The surface this nanobody covers is mostly helix, on an Imm63 family immunity protein from Acinetobacter. Phenylalanine and leucine side chains form a greasy patch there, bordered by serines, glutamates and arginines, so a binder has both nonpolar and charged groups to accommodate.

The target sequence: MHENKYWYISEERGEVFFEKTTKDFEELLYWIMDNFISSYSFEFELKNRTRGQDSRRLAFSKQIELFGLISDQWKVKKENEIKKVLETAPFRDV

The starting nanobody: QVQLQESGGGLVQAGGSLRLSCAASGNSFSLIRMGWYRQAPGKEREFVAAILNNGSTGYADSVKGRFTISRDNAKNTVYLQMNSLKPEDTAVYYCASYAGSYWGQGTQVTVSS

Predicted starting complex, target first:
Amino acid sequence: MHENKYWYISEERGEVFFEKTTKDFEELLYWIMDNFISSYSFEFELKNRTRGQDSRRLAFSKQIELFGLISDQWKVKKENEIKKVLETAPFRDV
Amino acid sequence: QVQLQESGGGLVQAGGSLRLSCAASGNSFSLIRMGWYRQAPGKEREFVAAILNNGSTGYADSVKGRFTISRDNAKNTVYLQMNSLKPEDTAVYYCASYAGSYWGQGTQVTVSS
């Protein structure tokens, strides 16, 4: 059986590493945008740090905001991913 | 899953230097933000330094000018160069990824006067 998949990959010093695969082009686009939005959101937090606050509060809020500018479906998808992270690593304001 | 392993802790005299390492593995999203936190006995864990995959850094005011965070993406390793160490820097130092979503086991740094 022949399956067509999209590959989300990373490269370090010319080596290719396969991180995720999908048959859905929209999911590939989500992963590409997630890389940019997440990097931007954490940089935004570093520049606007609130002492004694979990960095993820500001960064996750920014991620949700930016995904919401693109797609309501992607906003909800990111919100659900954040919920899963917080289930195992609840906010801790330090 | 994310795995973080610290090394390089130890005993050092005040004014001395120490370099911590954190070997990391995980997907690229989980490693976008890497950093160091520390916890002294009887105190809350506190932020020390962070570095993003694009090289941007941030530091706690108490360590600015003395500590330098860096990363080697080829080795998936993050470093904390600690100079001009003070007794108040004595703590367990934890590597963290994704702003504290994942943690290492910690490495002890003890600065004697």

Every structure and outcome here is computed, and none comes from a measurement. Residues are numbered sequentially along each chain, without an antibody numbering scheme. All three binding loops, CDR1, CDR2 and CDR3, reach the target, and the starting nanobody is the first running best.

The first variant combines Arg33→Thr, Asn54→Tyr and Ala99→Asp, and the predicted effect on binding is strongly detrimental. The binder's Arg33 normally lies against target Phe42, forms a salt bridge with Glu45 and hydrogen bonds to Ser55. Its Asn54 hydrogen bonds to target Glu43, while Ala99 touches target Phe42 and Arg56. The variant has no reliable bound position. Losing a salt bridge and putting a charge beside an aromatic ring could both contribute.

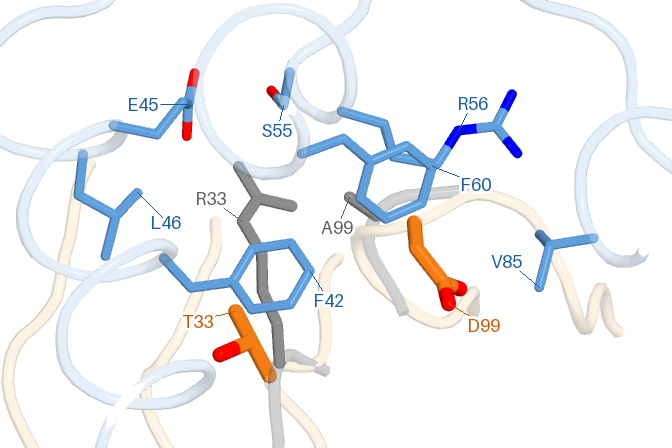
Ala99→Asp and Arg33→Thr laid onto the earlier pose near target Phe42, Glu45 and Arg56, with old side chains gray, new ones orange and target residues blue. Each close-up shows one of several predicted models, with close polar atoms joined by dashes; the discussion ignores those that don't recur across predictions.

Once Gly100→Tyr is introduced, the nanobody is predicted to become a much weaker binder. This CDR3 glycine only grazes target Arg56 and Ala89. The tyrosine form cannot be placed with confidence, perhaps because the loop needs glycine's flexibility or lacks room for a ring.

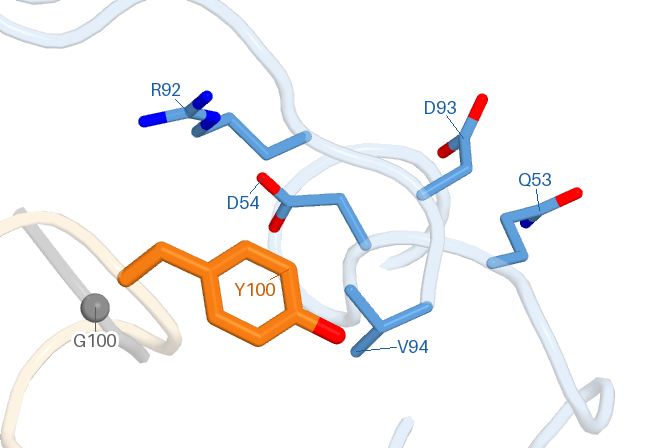
Gly100→Tyr with target Asp54, Arg92 and Val94.

From what the model says, Ile32→Leu, Ala50→Ile and Tyr98→Phe together likely diminish binding a great deal. Originally, the binder's Ile32 rests on target Ser39, Ala50 brushes target Leu46, and Tyr98 meets target Phe42 and Phe60. The mutations look mild, yet no convincing complex emerges, and their individual effects cannot be separated.

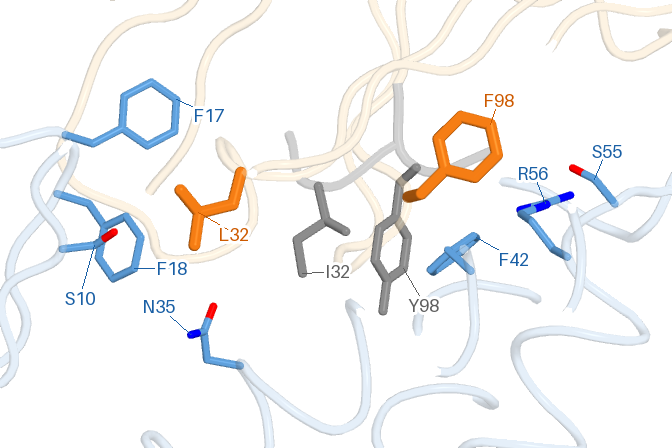
Tyr98→Phe and Ile32→Leu with target Asn35, Phe42 and Arg56.

For the Ala99→Val variant, the modelled interface binds far worse. Alanine tucks its methyl group against target Phe42 and Arg56, whereas valine leaves the docking uncertain. A branched side chain may simply be too big for this spot, however greasy it is.

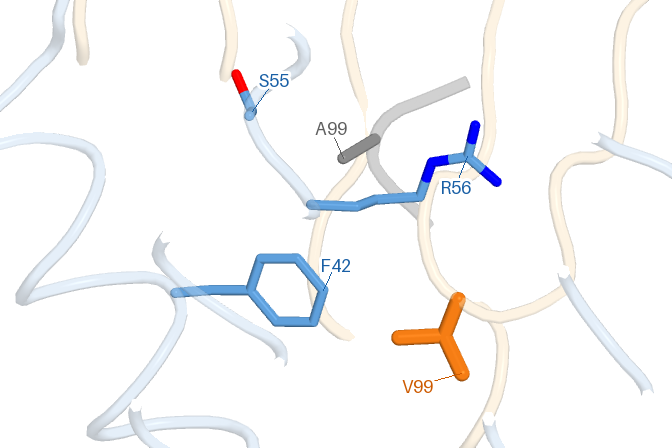
Ala99→Val laid onto the earlier pose beside target Phe42, Ser55 and Arg56.

Against the target, the Phe29→Asp form is predicted to perform far worse than the running best. This CDR1 ring sits among target Tyr8, Lys20, Trp31, Asp34 and Asn35. Aspartate gives no dependable pose, plausibly because it surrenders that packing while bringing a negative charge toward Asp34.

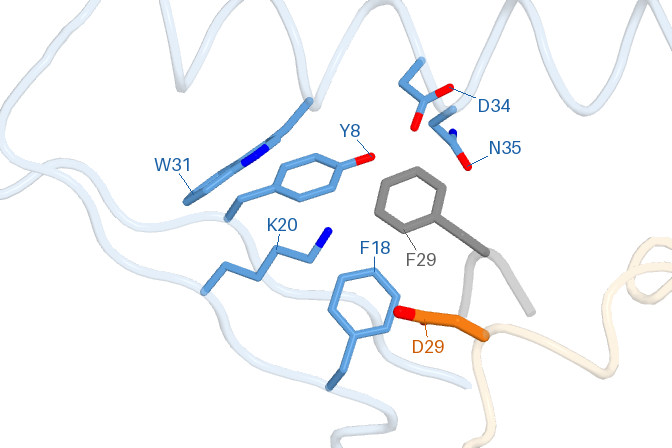
Phe29→Asp with target Tyr8, Lys20, Trp31 and Asp34.

The computed effect of Ser28→Ile, Ile32→Leu and Tyr98→Thr on binding is detrimental. Binder Ser28 hydrogen bonds to target Glu19, which an isoleucine side chain cannot do, and threonine lacks the ring that Tyr98 sets against target Phe42 and Phe60. Position 32 also changes shape beside target Ser39. With the new pose unresolved, any of these could matter.

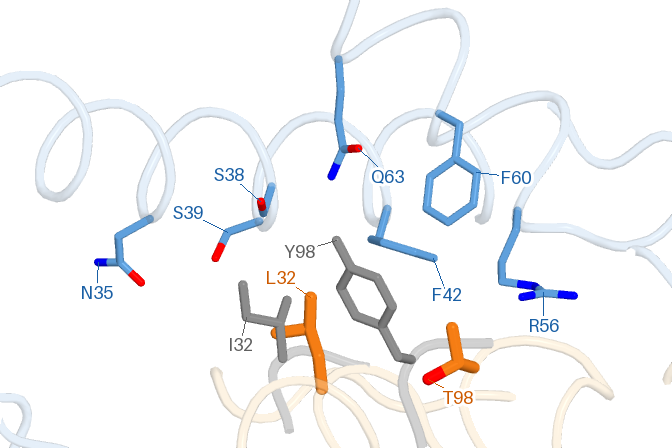
Tyr98→Thr and Ile32→Leu with target Ser39, Phe42 and Phe60.

With Ser101→Asp in place, the nanobody is expected to bind much more weakly. The CDR3 serine hydrogen bonds to target Arg56, so aspartate might seem to offer a salt bridge. No trustworthy complex appears, however, which suggests that complementary charge is not enough here.

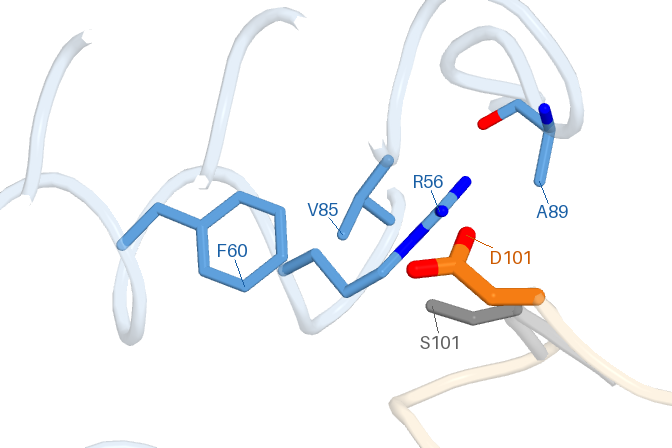
Ser101→Asp laid onto the earlier pose near target Arg56, Phe60 and Val85.

The model indicates that Gly58→Arg likely cuts binding sharply. The CDR2 glycine makes only glancing contact with target Leu46, and the arginine form finds no clear placement. A long, positive side chain may be unwelcome near target Lys47 and Arg49.

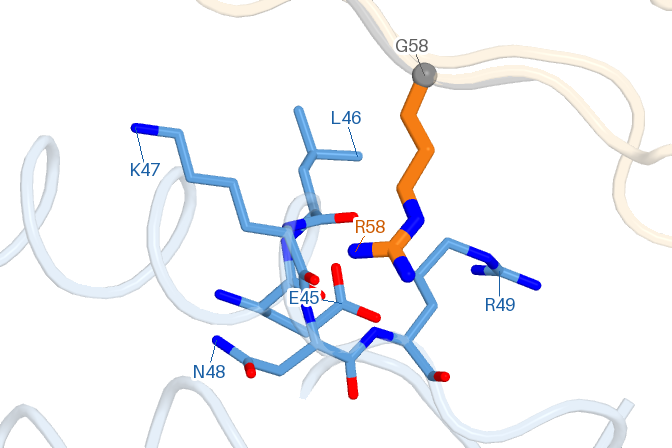
Gly58→Arg laid onto the earlier pose near target Leu46, Lys47 and Arg49.

For Ser56→Ile, predicted binding at the interface is far worse. The binder's Ser56, in CDR2, hydrogen bonds to target Glu43. The variant's position is uncertain, but replacing a hydroxyl with hydrocarbon would deprive that carboxylate of a partner.

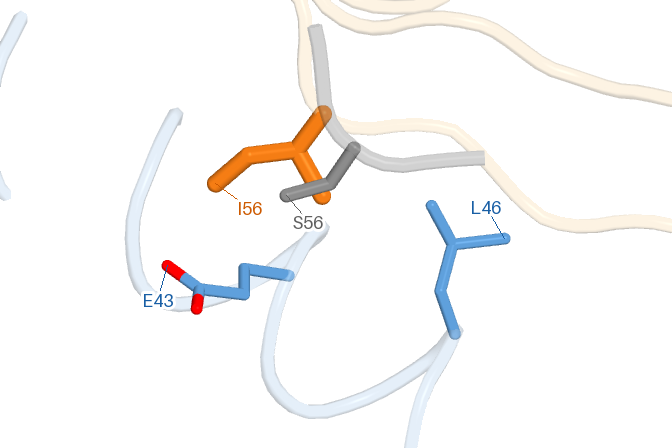
Ser56→Ile with target Glu43 and Leu46.

The form carrying Phe29→His, Ile32→Phe and Leu52→Met performs better than the running best in the prediction. His29 gives up the old ring's packing and just skims target Asp34 and Ser38, while binder Ser28 loses its hydrogen bonding to target Glu19. Position 32 moves from target Ser39 to Ser38 and Phe42. In CDR2, Met52 keeps leucine's contacts with target Phe42 and Glu43 but trades Leu46 for Ser39.

Nearby, binder Arg33 gains a hydrogen bond to the backbone of target Phe42 and settles against Leu46, and binder Ser56 now also leans on target Glu43. A closer fit on this helix may outweigh the losses in CDR1, though this variant alone cannot assign credit. All three mutations carry forward into the new running best.

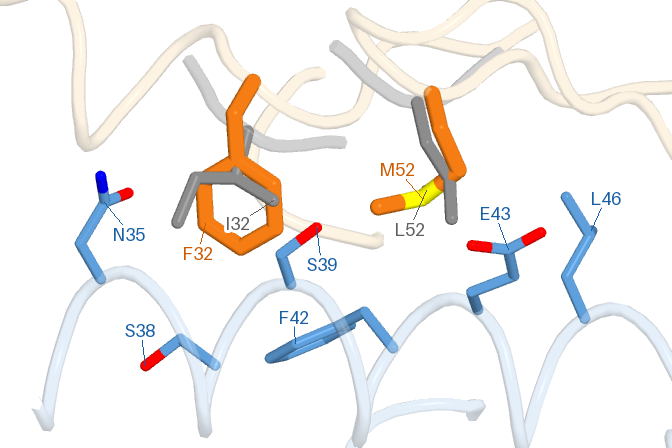
Leu52→Met and Ile32→Phe with target Ser38, Ser39, Phe42 and Glu43.

The predicted effect of the reversal Met52→Leu is strongly unfavorable. Leucine again touches target Leu46 instead of Ser39. Binder Arg33 loses its Leu46 contact and its hydrogen bonds to target Phe42 and Ser55, although binder Tyr98 gains contact with target Arg56. Methionine therefore matters in this background and stays, perhaps because its flexible, unbranched chain leaves Arg33 room to settle.

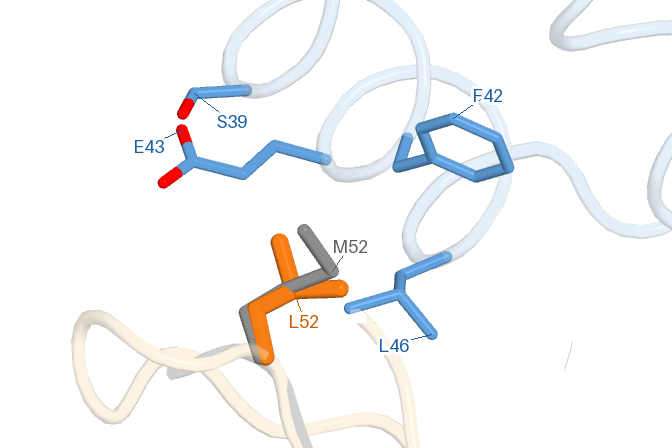
Met52→Leu near target Ser39, Phe42, Glu43 and Leu46, with the old binder laid onto the new pose.

Once Arg33→Asn, Met52→His and Ser101→Leu are introduced, the nanobody becomes a far weaker binder in the model. No credible pose remains to inspect. Asparagine cannot replace the salt bridge to target Glu45, histidine is stiffer and more polar than the methionine beside target Phe42, and leucine has no hydroxyl to offer target Arg56. Each is a possible cause.

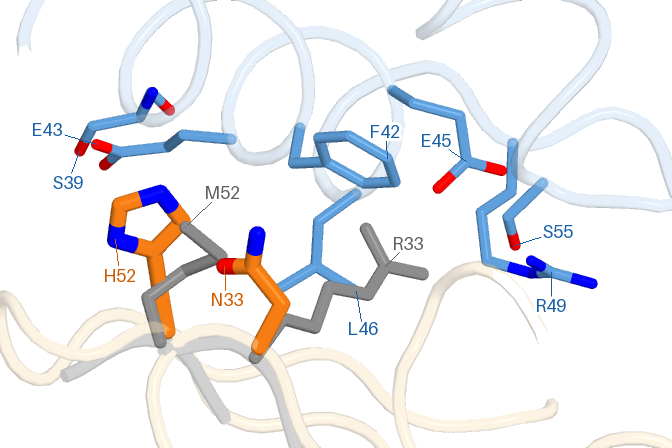
Arg33→Asn and Met52→His laid onto the earlier pose near target Phe42, Glu43 and Glu45.

According to the model, Phe32→Ile, Arg33→Lys and Ser101→Ala likely reduce binding severely. They remove the ring lying on target Ser38 and Phe42, the guanidinium group paired with target Glu45, and the hydroxyl near target Arg56. Lysine retains the charge but may not reproduce arginine's hydrogen bonding. The complex is too uncertain to say which change is responsible.

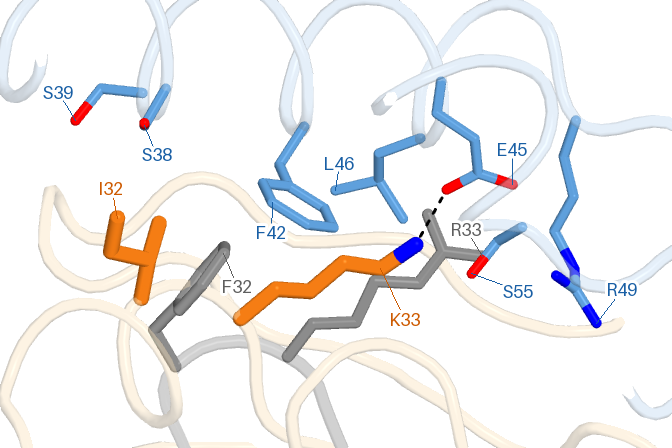
Arg33→Lys and Phe32→Ile with target Ser38, Phe42, Glu45 and Ser55.

For the variant with His29→Gln, Arg33→Trp and Ser101→Tyr, the interface is computed to bind far worse. Gln29 turns a faint contact with target Asp34 into a hydrogen bond. Trp33 still covers target Phe42 and Leu46 and hydrogen bonds to Glu45, but the salt bridge and the bonds to Ser55 and the Phe42 backbone disappear. Tyr101 exchanges a hydrogen bond for packing against target Arg56 and Ala89.

Other contacts appear too, including binder Ser28 against target Phe17 and a hydrogen bond from binder Tyr37 to target Arg49. One reading is that these scattered gains cannot repay the polar interactions lost at positions 33 and 101.

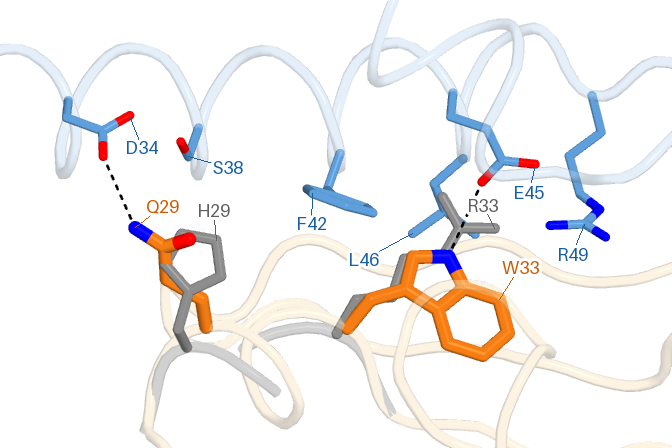
Arg33→Trp and His29→Gln near target Asp34, Phe42 and Glu45, with the old binder laid onto the new pose.

The Arg33→Lys, Gly100→Ser and Ser101→Asp form is predicted to fall far below the running best. It alters both the arginine's network around target Glu45 and the CDR3 stretch beside target Arg56, and its bound position is unclear. Ser101→Asp already fares badly alone in the starting nanobody, so lysine cannot be singled out.

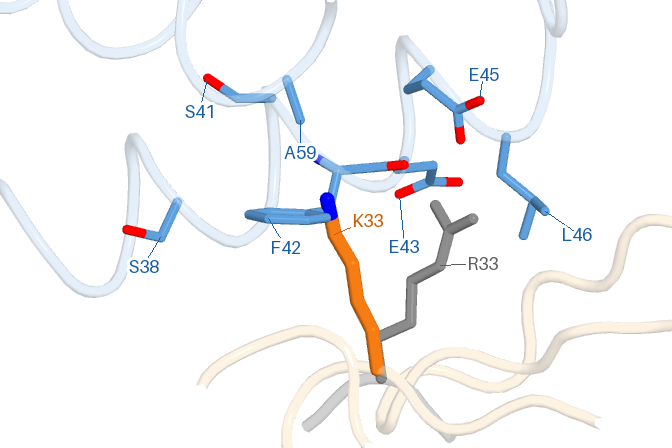
Arg33→Lys laid onto the earlier pose near target Phe42, Glu45 and Leu46.

The modelled effect of His29→Met on binding is very damaging. Histidine has only a light touch on target Asp34 and Ser38, yet the methionine form cannot be docked reliably. Those sparse contacts do not explain so large a loss.

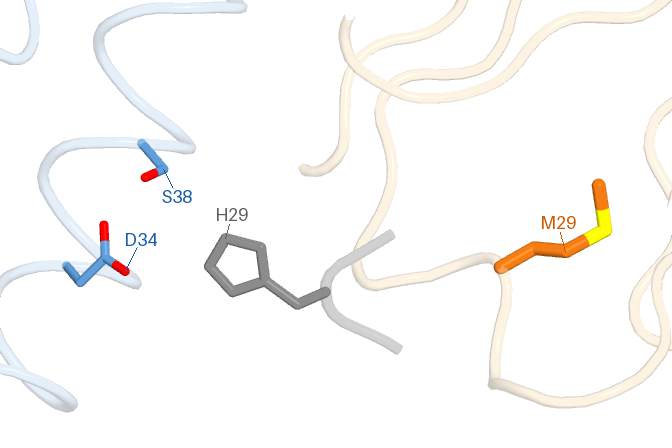
His29→Met laid onto the earlier pose beside target Asp34 and Ser38.

Once Phe32→Ile is introduced alone, the nanobody is predicted to become a tighter binder. Isoleucine keeps the contact with target Ser38 and exchanges Phe42 for Ser39, while binder Tyr98 loses contact with target Val85. The smaller side chain may fit the serines more comfortably, though the contacts offer no firm explanation. This mutation is kept, and it suggests that the earlier loss alongside Arg33→Lys and Ser101→Ala comes from one or both of those partners.

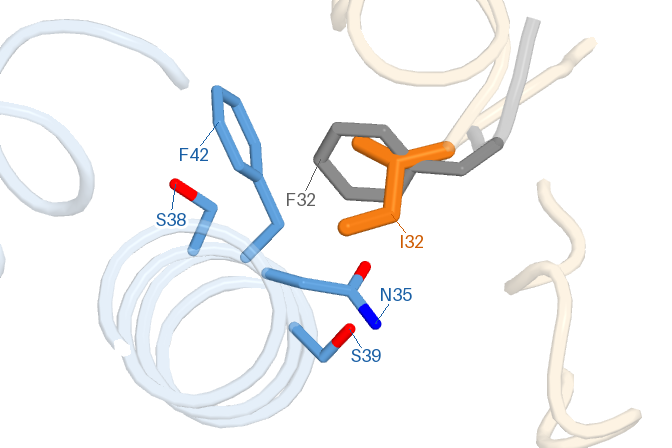
Phe32→Ile with target Asn35, Ser38, Ser39 and Phe42.

That variant is the best design overall: QVQLQESGGGLVQAGGSLRLSCAASGNSHSLIRMGWYRQAPGKEREFVAAIMNNGSTGYADSVKGRFTISRDNAKNTVYLQMNSLKPEDTAVYYCASYAGSYWGQGTQVTVSS

With position 32 back to isoleucine, it differs from the start only by Phe29→His and Leu52→Met. It is predicted to bind far better than the starting nanobody, with moderate confidence in the modelled interface.

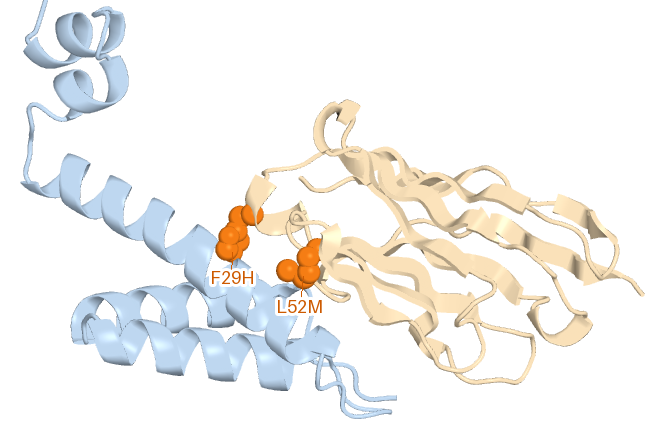
The final complex, with the target pale blue, the binder pale orange and the side chains from Phe29→His and Leu52→Met as orange spheres.

The predictions favor a binder that surrounds target Phe42 and satisfies the polar groups around it. The binder's Arg33 does both jobs, packing against the ring while engaging target Glu45, Ser55 and the Phe42 backbone, although it is never mutated alone. Beside it, flexible methionine is preferred to leucine at position 52, and isoleucine to phenylalanine at 32. Aromatic Tyr98 and small Ala99 complete the nonpolar contact. Around the edge, small polar side chains suit the target: binder Asn54 and Ser56 for target Glu43, and binder Ser101 for target Arg56. Histidine is favored over methionine at binder position 29, for reasons that remain unclear.

The predictions argue against adding bulk at binder positions 58, 99 and 100, placing aspartate at 29 or 101, and trading the hydrogen bonds of Arg33, Ser56 or Ser101 for more greasy surface.